Designing a minibinder against an Emticicia polyketide cyclase

A phenylalanine on one helix of the target, a polyketide cyclase from Emticicia, stands out at this site: four side chains of the 69-residue starting minibinder gather around it. Every structure and outcome here is a computer prediction, untested by experiment.

Target sequence, possibly a single domain: MSVTQEPITDDVPAIITTRVIEVSKGTLFKAYSDPEILAQWWGPKGFTNTFHEFDFNPDGQWNFIMRGPDGKDYKNKIVFREIVPLEKIVFDHASGPYYKGTVTFTDTDQPNCTQLSYAMILESPKVYNNLKDFIAGANEENFDRLEETLSKLTKK

Starting binder: DNDASLFAMLAYMVRRYFRERGGSLSPEELEELEEAVEALLEEFEEYGIDDPDAISSLRSMLEAVRELR

Structure prediction before any mutation:
Amino acid sequence: MSVTQEPITDDVPAIITTRVIEVSKGTLFKAYSDPEILAQWWGPKGFTNTFHEFDFNPDGQWNFIMRGPDGKDYKNKIVFREIVPLEKIVFDHASGPYYKGTVTFTDTDQPNCTQLSYAMILESPKVYNNLKDFIAGANEENFDRLEETLSKLTKK
Amino acid sequence: DNDASLFAMLAYMVRRYFRERGGSLSPEELEELEEAVEALLEEFEEYGIDDPDAISSLRSMLEAVRELR
Repeated sequence: MSVTQEPITDDVPAIITTRVIEVSKGTLFKAYSDPEILAQWWGPKGFTNTFHEFDFNPDGQWNFIMRGPDGKDYKNKIVFREIVPLEKIVFDHASGPYYKGTVTFTDTDQPNCTQLSYAMILESPKVYNNLKDFIAGANEENFDRLEETLSKLTKK
Repeated sequence: DNDASLFAMLAYMVRRYFRERGGSLSPEELEELEEAVEALLEEFEEYGIDDPDAISSLRSMLEAVRELR
């Protein structure tokens, strides 16, 4: 038998979701920085948001309620850590489960297409090992909602 | 007052997955699902999530998954 003696947070694999989205970096970054846009798409299918605080700055707090399809409200706290305009957003999900999220925006060969990558590093290896596929599925649904929201914003 | 909203979201997604796929899940998939539900119940307890409806739903799902195995 053996017992792990080391901290595990740096050893937990990232859950990575990546898409190429047919919008400019400016438009895509605004979908994260504008609370009226962000509230429309954050979370998996069927969840809605009410923001109580959204301070889009390093060390700024994002406090919000998500309402599920079952009608229940869940409090969320995120603390922004690094914001590099048009390139990167790093945040801590400061309510359980704890994780670090990194969003990156990368140019592609096509001028109005941006590669979006979301890397999620969970604090708990147990949560990762047992739930990673469901978490990855939630992140795929989240990006589907983002694309739907962006499509509506760019239509007449 | 639930500070562990991701676990609640995952509980909903796991329940939805089972509802949509239950009859088509392989024995290996059912075992993996059982382990996921057990882990969610442990995390609800560990984080002190006071959501009796979610806990009851997860326990009912665990029983249903076990019956299909």

That residue is the target's Phe134, met by Leu10, Val14 and Tyr17 from the binder's first helix and Ala36 from its second. The first helix also spans target strands and loops, while the second runs past the target's Lys126, Val127, Asn130 and Leu131. Each variant makes one swap in the best design so far.

1. p.Asp3Glu on the binder leaves predicted binding about level with the start. In the N-terminal loop, Asp3 hydrogen-bonds through backbone to the target's Ser95 and Gly96. The longer glutamate keeps the Ser95 bond and trades the other for a salt bridge to the target's Lys75, with no evident net gain. The swap is dropped.

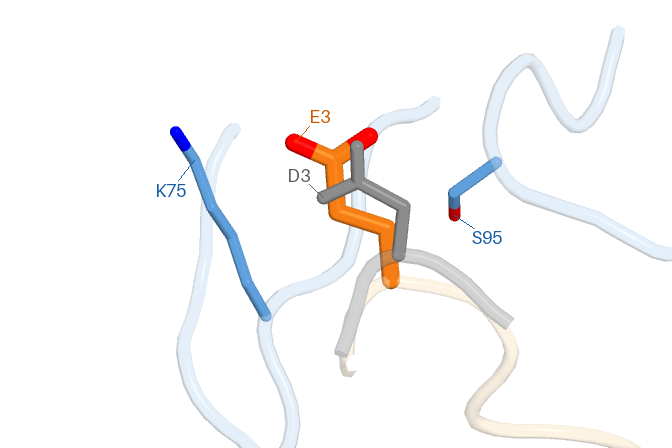
p.Asp3Glu beside target Lys75 and Ser95, with the old side chain gray, the new one orange and target residues blue. Each close-up shows one of several predicted models, with close polar atoms joined by dashes; the text follows the consensus of the predictions, so the two can differ.

2. Carrying p.Glu43Asp, the modelled complex appears less stable. Glu43, in the second helix, pairs with the target's Lys126 and rests against its Val127. Aspartate has the same charge but only grazes them, probably because it is one methylene short. Glu43 stays.

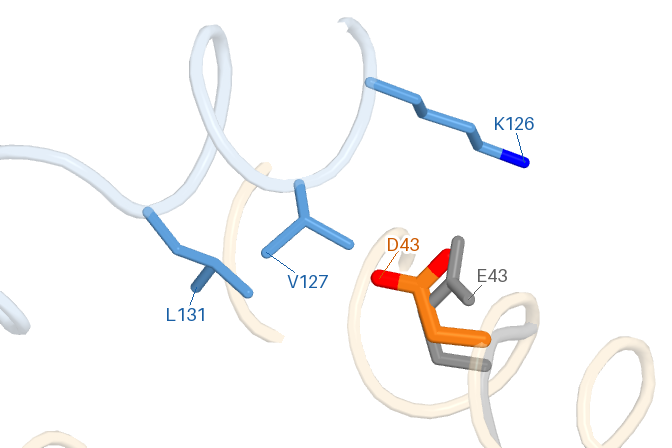
p.Glu43Asp with target Lys126, Val127 and Leu131.

3. With p.Glu43Gln installed, the binder is predicted to do about as well as the start. Glutamine gives up the salt bridge to the target's Lys126 but still reaches Val127, suggesting that length counts for more than charge here. The starting design stands.

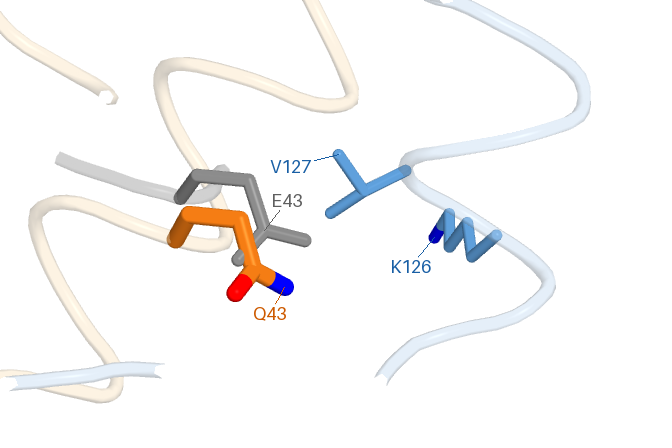
p.Glu43Gln with target Lys126 and Val127.

4. p.Leu10Pro sends predicted binding sharply down and is discarded. Leu10 fits against the target's Phe134 and Ile135, whereas proline merely brushes its Leu131. The binder's Ser5 and Leu6 lose contacts too. Proline lacks the amide hydrogen a helix needs, so distortion of the first helix may compound the lost hydrophobic contact.

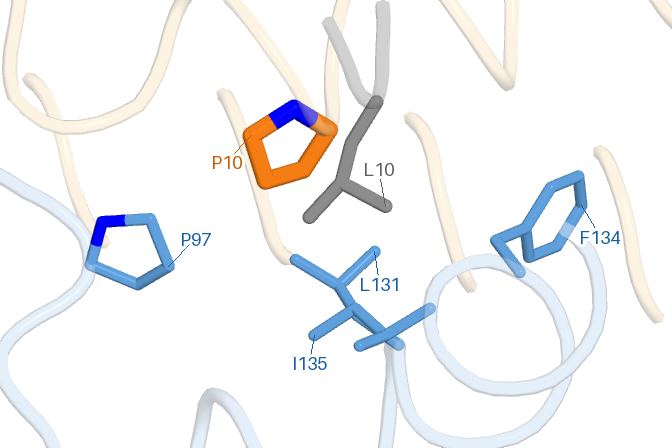
p.Leu10Pro among target Pro97, Leu131, Phe134 and Ile135.

5. With p.Arg16Glu, the computed complex looks less stable. Arg16, in the first helix, forms a salt bridge with the target's Glu141; glutamate finds no lasting partner. Binder Asp53 also loses its bridge to target Lys72. Facing acid with acid is the likely problem, and arginine is retained.

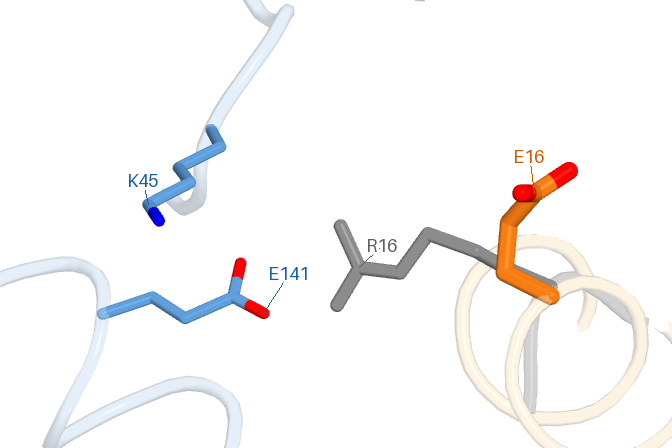
p.Arg16Glu with target Lys45 and Glu141.

6. p.Ala4Ser is expected to give an equivalent binder. Ala4, just before the first helix, lies against the target's Gly96, which the more polar serine scarcely meets. New contacts from binder Asn2 and Asp51 to target Tyr74 may compensate, but the swap is not kept.

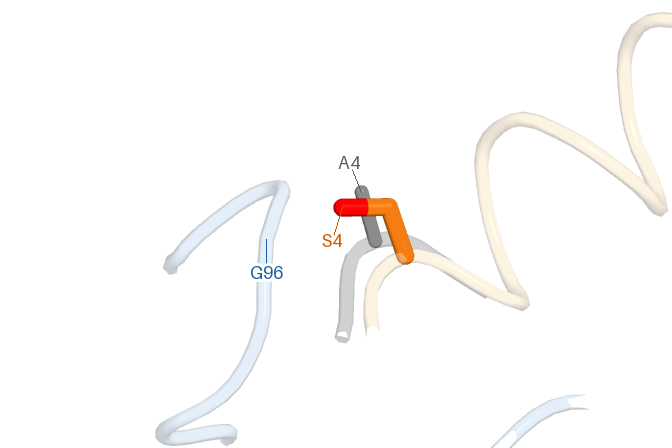
p.Ala4Ser beside target Gly96.

7. p.Glu42Asp leaves predicted binding essentially flat. Glu42, in the second helix, bridges to the target's Lys126, while the shorter aspartate makes no persistent contact. That bridge seems cheap to lose, perhaps because other binder glutamates surround the same lysine. The start remains the best design so far.

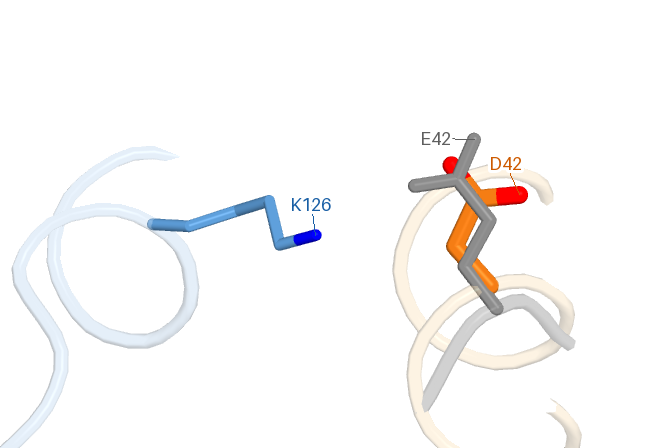
p.Glu42Asp near target Lys126.

8. Carrying p.Leu40Phe, the modelled complex appears far less stable. Both side chains meet the target's Leu131 from the second helix, but the binder's Tyr47 now leaves target Gly96. The rigid ring may be too bulky for a closely fitted spot. Leucine stays.

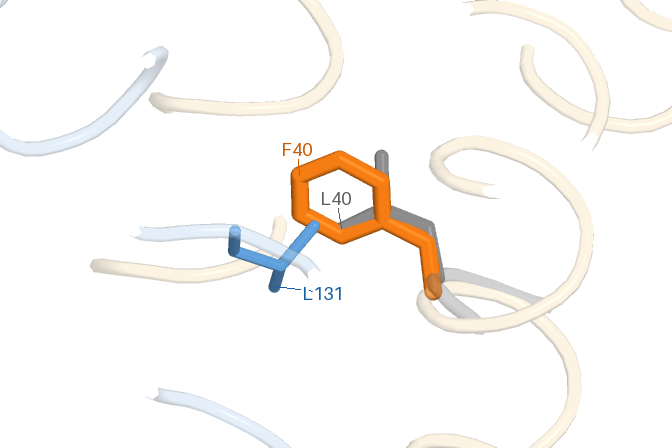
p.Leu40Phe against target Leu131.

9. p.Leu40Met is predicted to make a much poorer binder and is set aside. Methionine preserves the contact with target Leu131, and binder Leu33 even gains one with target Phe134, so contacts do not explain the drop. Since a ring and a flexible chain both fare badly, leucine's branched shape may be what fits.

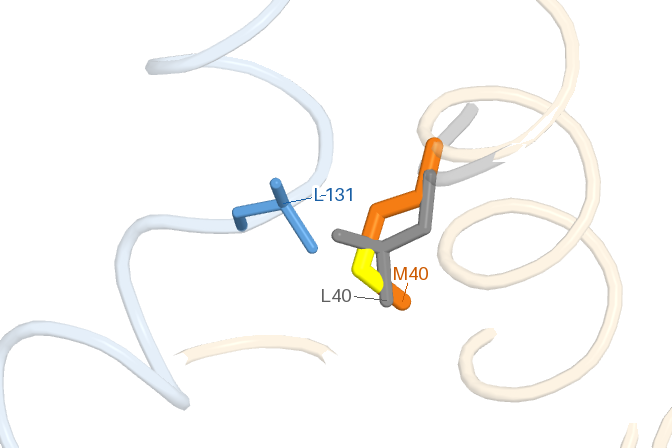
p.Leu40Met against target Leu131.

10. p.Glu42Arg barely moves predicted binding. The bridge to the target's Lys126 disappears, and arginine only skims its Asn130. Tolerance of a reversed charge suggests that this position contributes little. Glutamate is left in place.

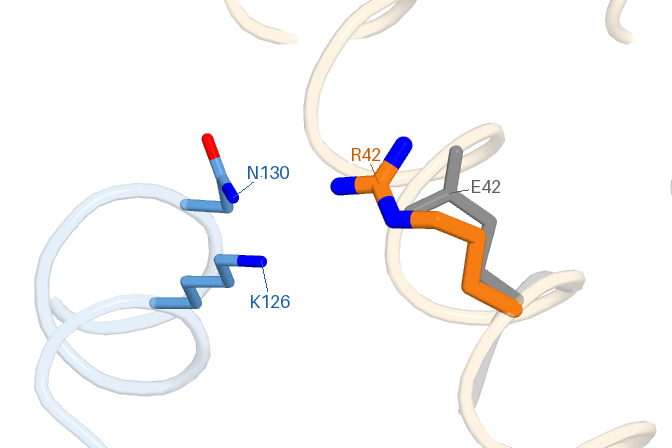
p.Glu42Arg with target Lys126 and Asn130.

11. With p.Phe7Ser, the computed complex appears about as stable as the start. Phe7, in the first helix, covers the target's Gly96, Pro97 and Val127; serine hardly reaches Pro97. The binder's Tyr47 picks up Pro97, which may partly explain why losing a whole ring costs so little. Phe7 is kept.

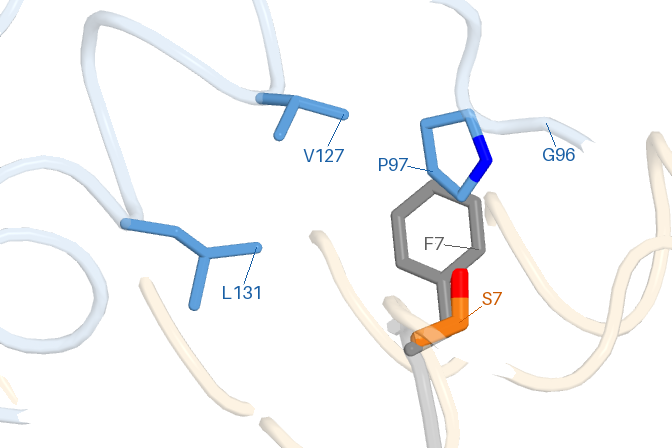
p.Phe7Ser among target Gly96, Pro97, Val127 and Leu131.

12. p.Glu42Gln should bind comparably, by prediction. Neutral glutamine replaces the salt bridge with a glancing touch on the target's Lys126. Shortening, reversing and removing this charge all make little difference, and none is carried forward.

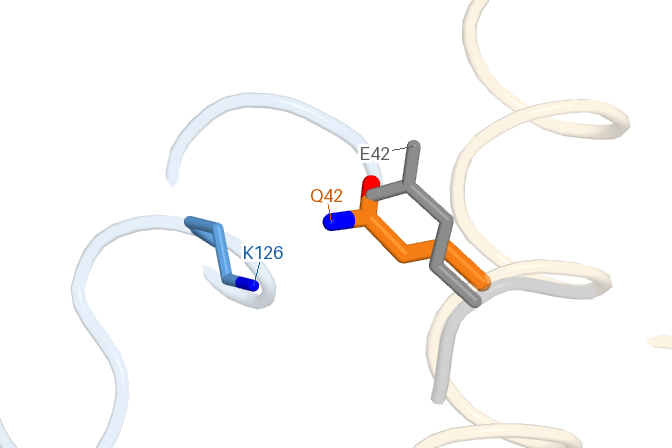
p.Glu42Gln near target Lys126.

13. p.Ala4Phe holds predicted binding roughly steady. The ring lies on the target's Gly96 as alanine does, while binder Tyr47 loses target Gly96 and Tyr98. This loop position apparently has room for bulk without rewarding it, and alanine remains.

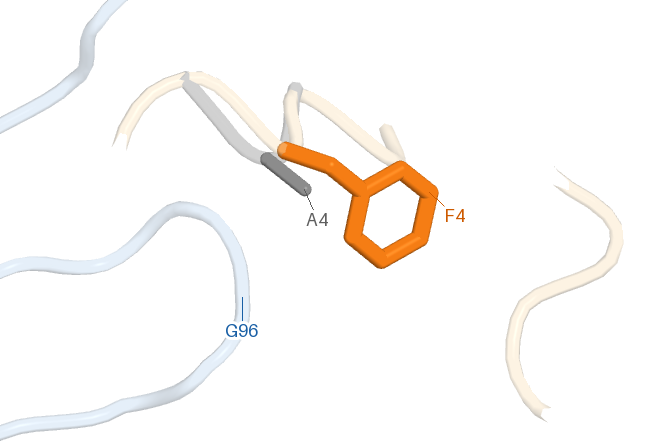
p.Ala4Phe beside target Gly96.

14. Carrying p.Ala8Gln, the modelled complex appears more stable, making this the best design so far. Both residues contact the target's Tyr74 from the first helix, but glutamine plausibly covers more of the ring. Binder Met9 now also reaches Tyr74, and binder Tyr12 meets target Asp70, suggesting a better seated helix. The binder's Asp3 loses its hydrogen bond to target Ser95, evidently an affordable loss.

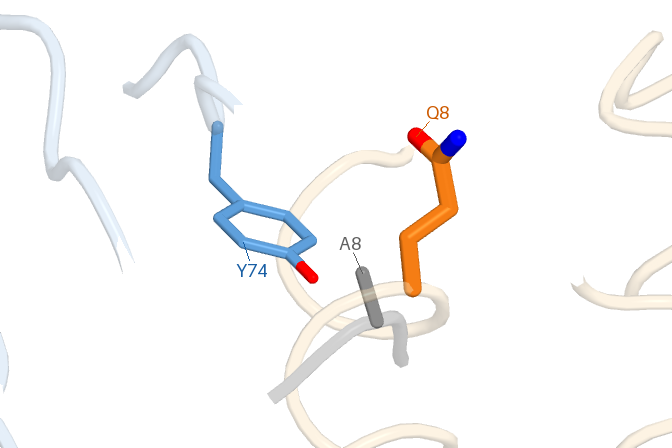
p.Ala8Gln against target Tyr74.

15. With p.Glu43Asp installed alongside Gln8, the binder is predicted to be weaker than the best design so far. In this background Glu43 contacts only the target's Val127, and aspartate exchanges that for a salt bridge to its Lys126. As in variants 2 and 3, the outcome seems to follow the Val127 contact. Glu43 stays.

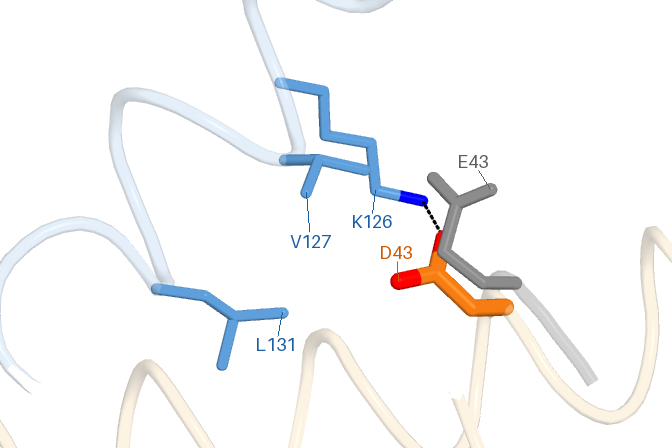
p.Glu43Asp in the Gln8 design, with target Lys126, Val127 and Leu131.

16. p.Arg15Lys leaves predicted binding level with the Gln8 design. Arg15, in the first helix, only brushes the target's Asp70, and lysine makes no consistent contact. Binder Glu43 regains its bridge to target Lys126 without visible benefit, and the swap is dropped.

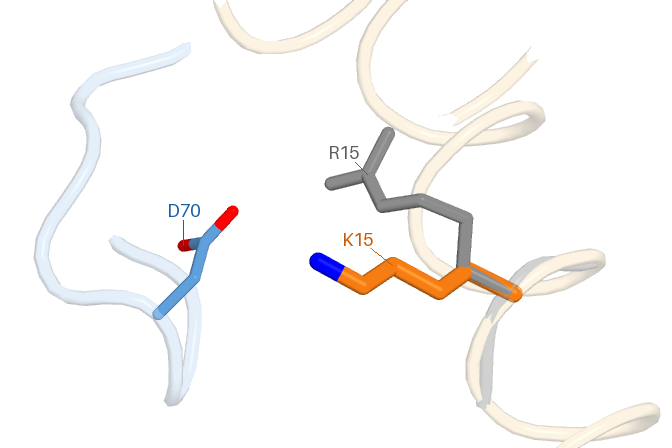
p.Arg15Lys near target Asp70.

17. Carrying p.Glu35Leu, the computed complex appears about equally stable. Glutamate and leucine alike just skim the target's Asn130 from the second helix. A hydrophobic side chain probably finds little to bury at this polar edge, so Glu35 remains.

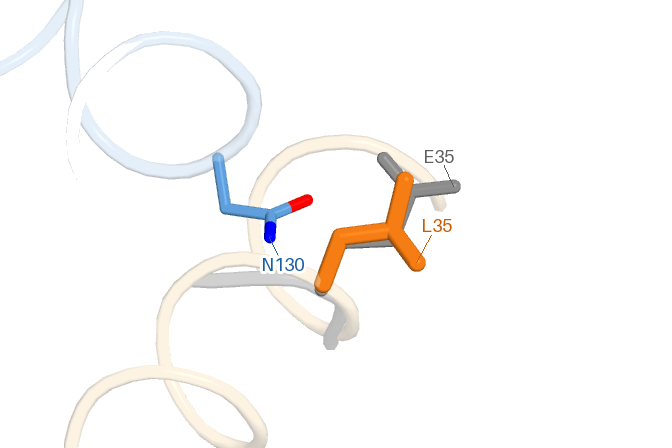
p.Glu35Leu near target Asn130.

18. With p.Ser5Pro installed, the binder is predicted to surpass the Gln8 design, and the swap is kept. Ser5 touches the target's Tyr74 and Lys75, hydrogen-bonding to the latter's backbone; proline instead nestles against its Asn76 and Ser95. Binder Phe7, Leu10 and Tyr47 gain contacts with target Leu131, Phe134 and Pro97, respectively, though binder Met9 loses target Met66 and Tyr74. Unlike position 10, this is the start of the helix, where proline needs no amide hydrogen and may usefully stiffen the backbone.

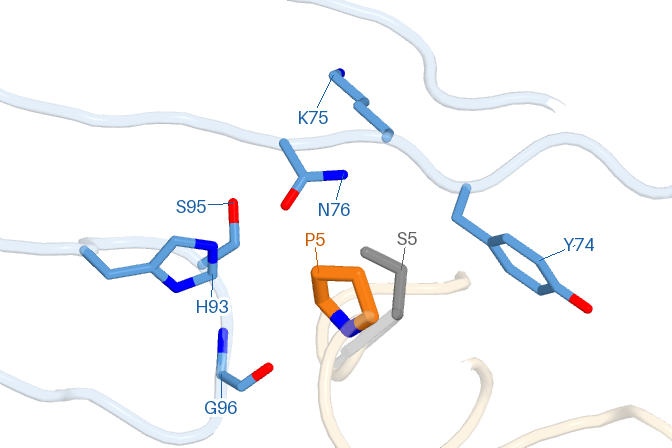
p.Ser5Pro among target Tyr74, Lys75, Asn76, His93, Ser95 and Gly96.

The best design overall combines p.Ala8Gln and p.Ser5Pro. It is predicted to bind far better than the start, with a confidently modelled interface.

Final binder: DNDAPLFQMLAYMVRRYFRERGGSLSPEELEELEEAVEALLEEFEEYGIDDPDAISSLRSMLEAVRELR

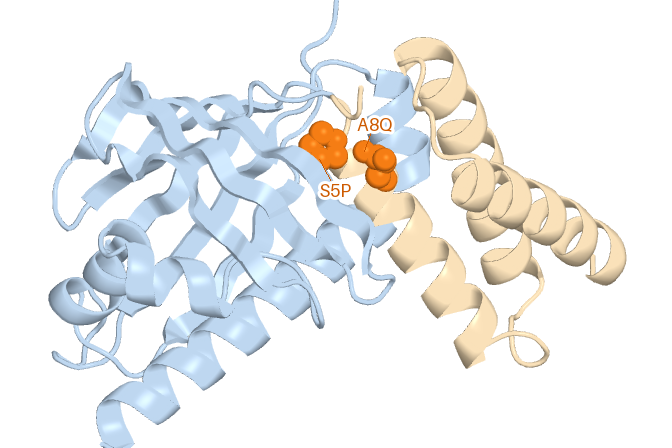
The whole final complex, target pale blue and binder pale orange, with side chains that differ from the start as orange spheres.

For this target, the predictions favor a well-fitted hydrophobic center: binder Leu10 against target Leu131, Phe134 and Ile135, and binder Leu40 against target Leu131. The binder's Leu6, Met9, Tyr12, Met13, Val14, Tyr17 and Ala36 extend that surface, though their importance is untested. Around it, they favor proline at binder position 5, glutamine at 8 over target Tyr74, arginine at 16 facing target Glu141, and glutamate or glutamine at 43, long enough to reach target Val127.

Binder positions 3, 4, 7, 15, 35 and 42 tolerate the swaps tried, and salt bridges to target Lys126 appear to add little individually. The predictions argue against proline at 10, phenylalanine or methionine at 40, glutamate at 16 and aspartate at 43.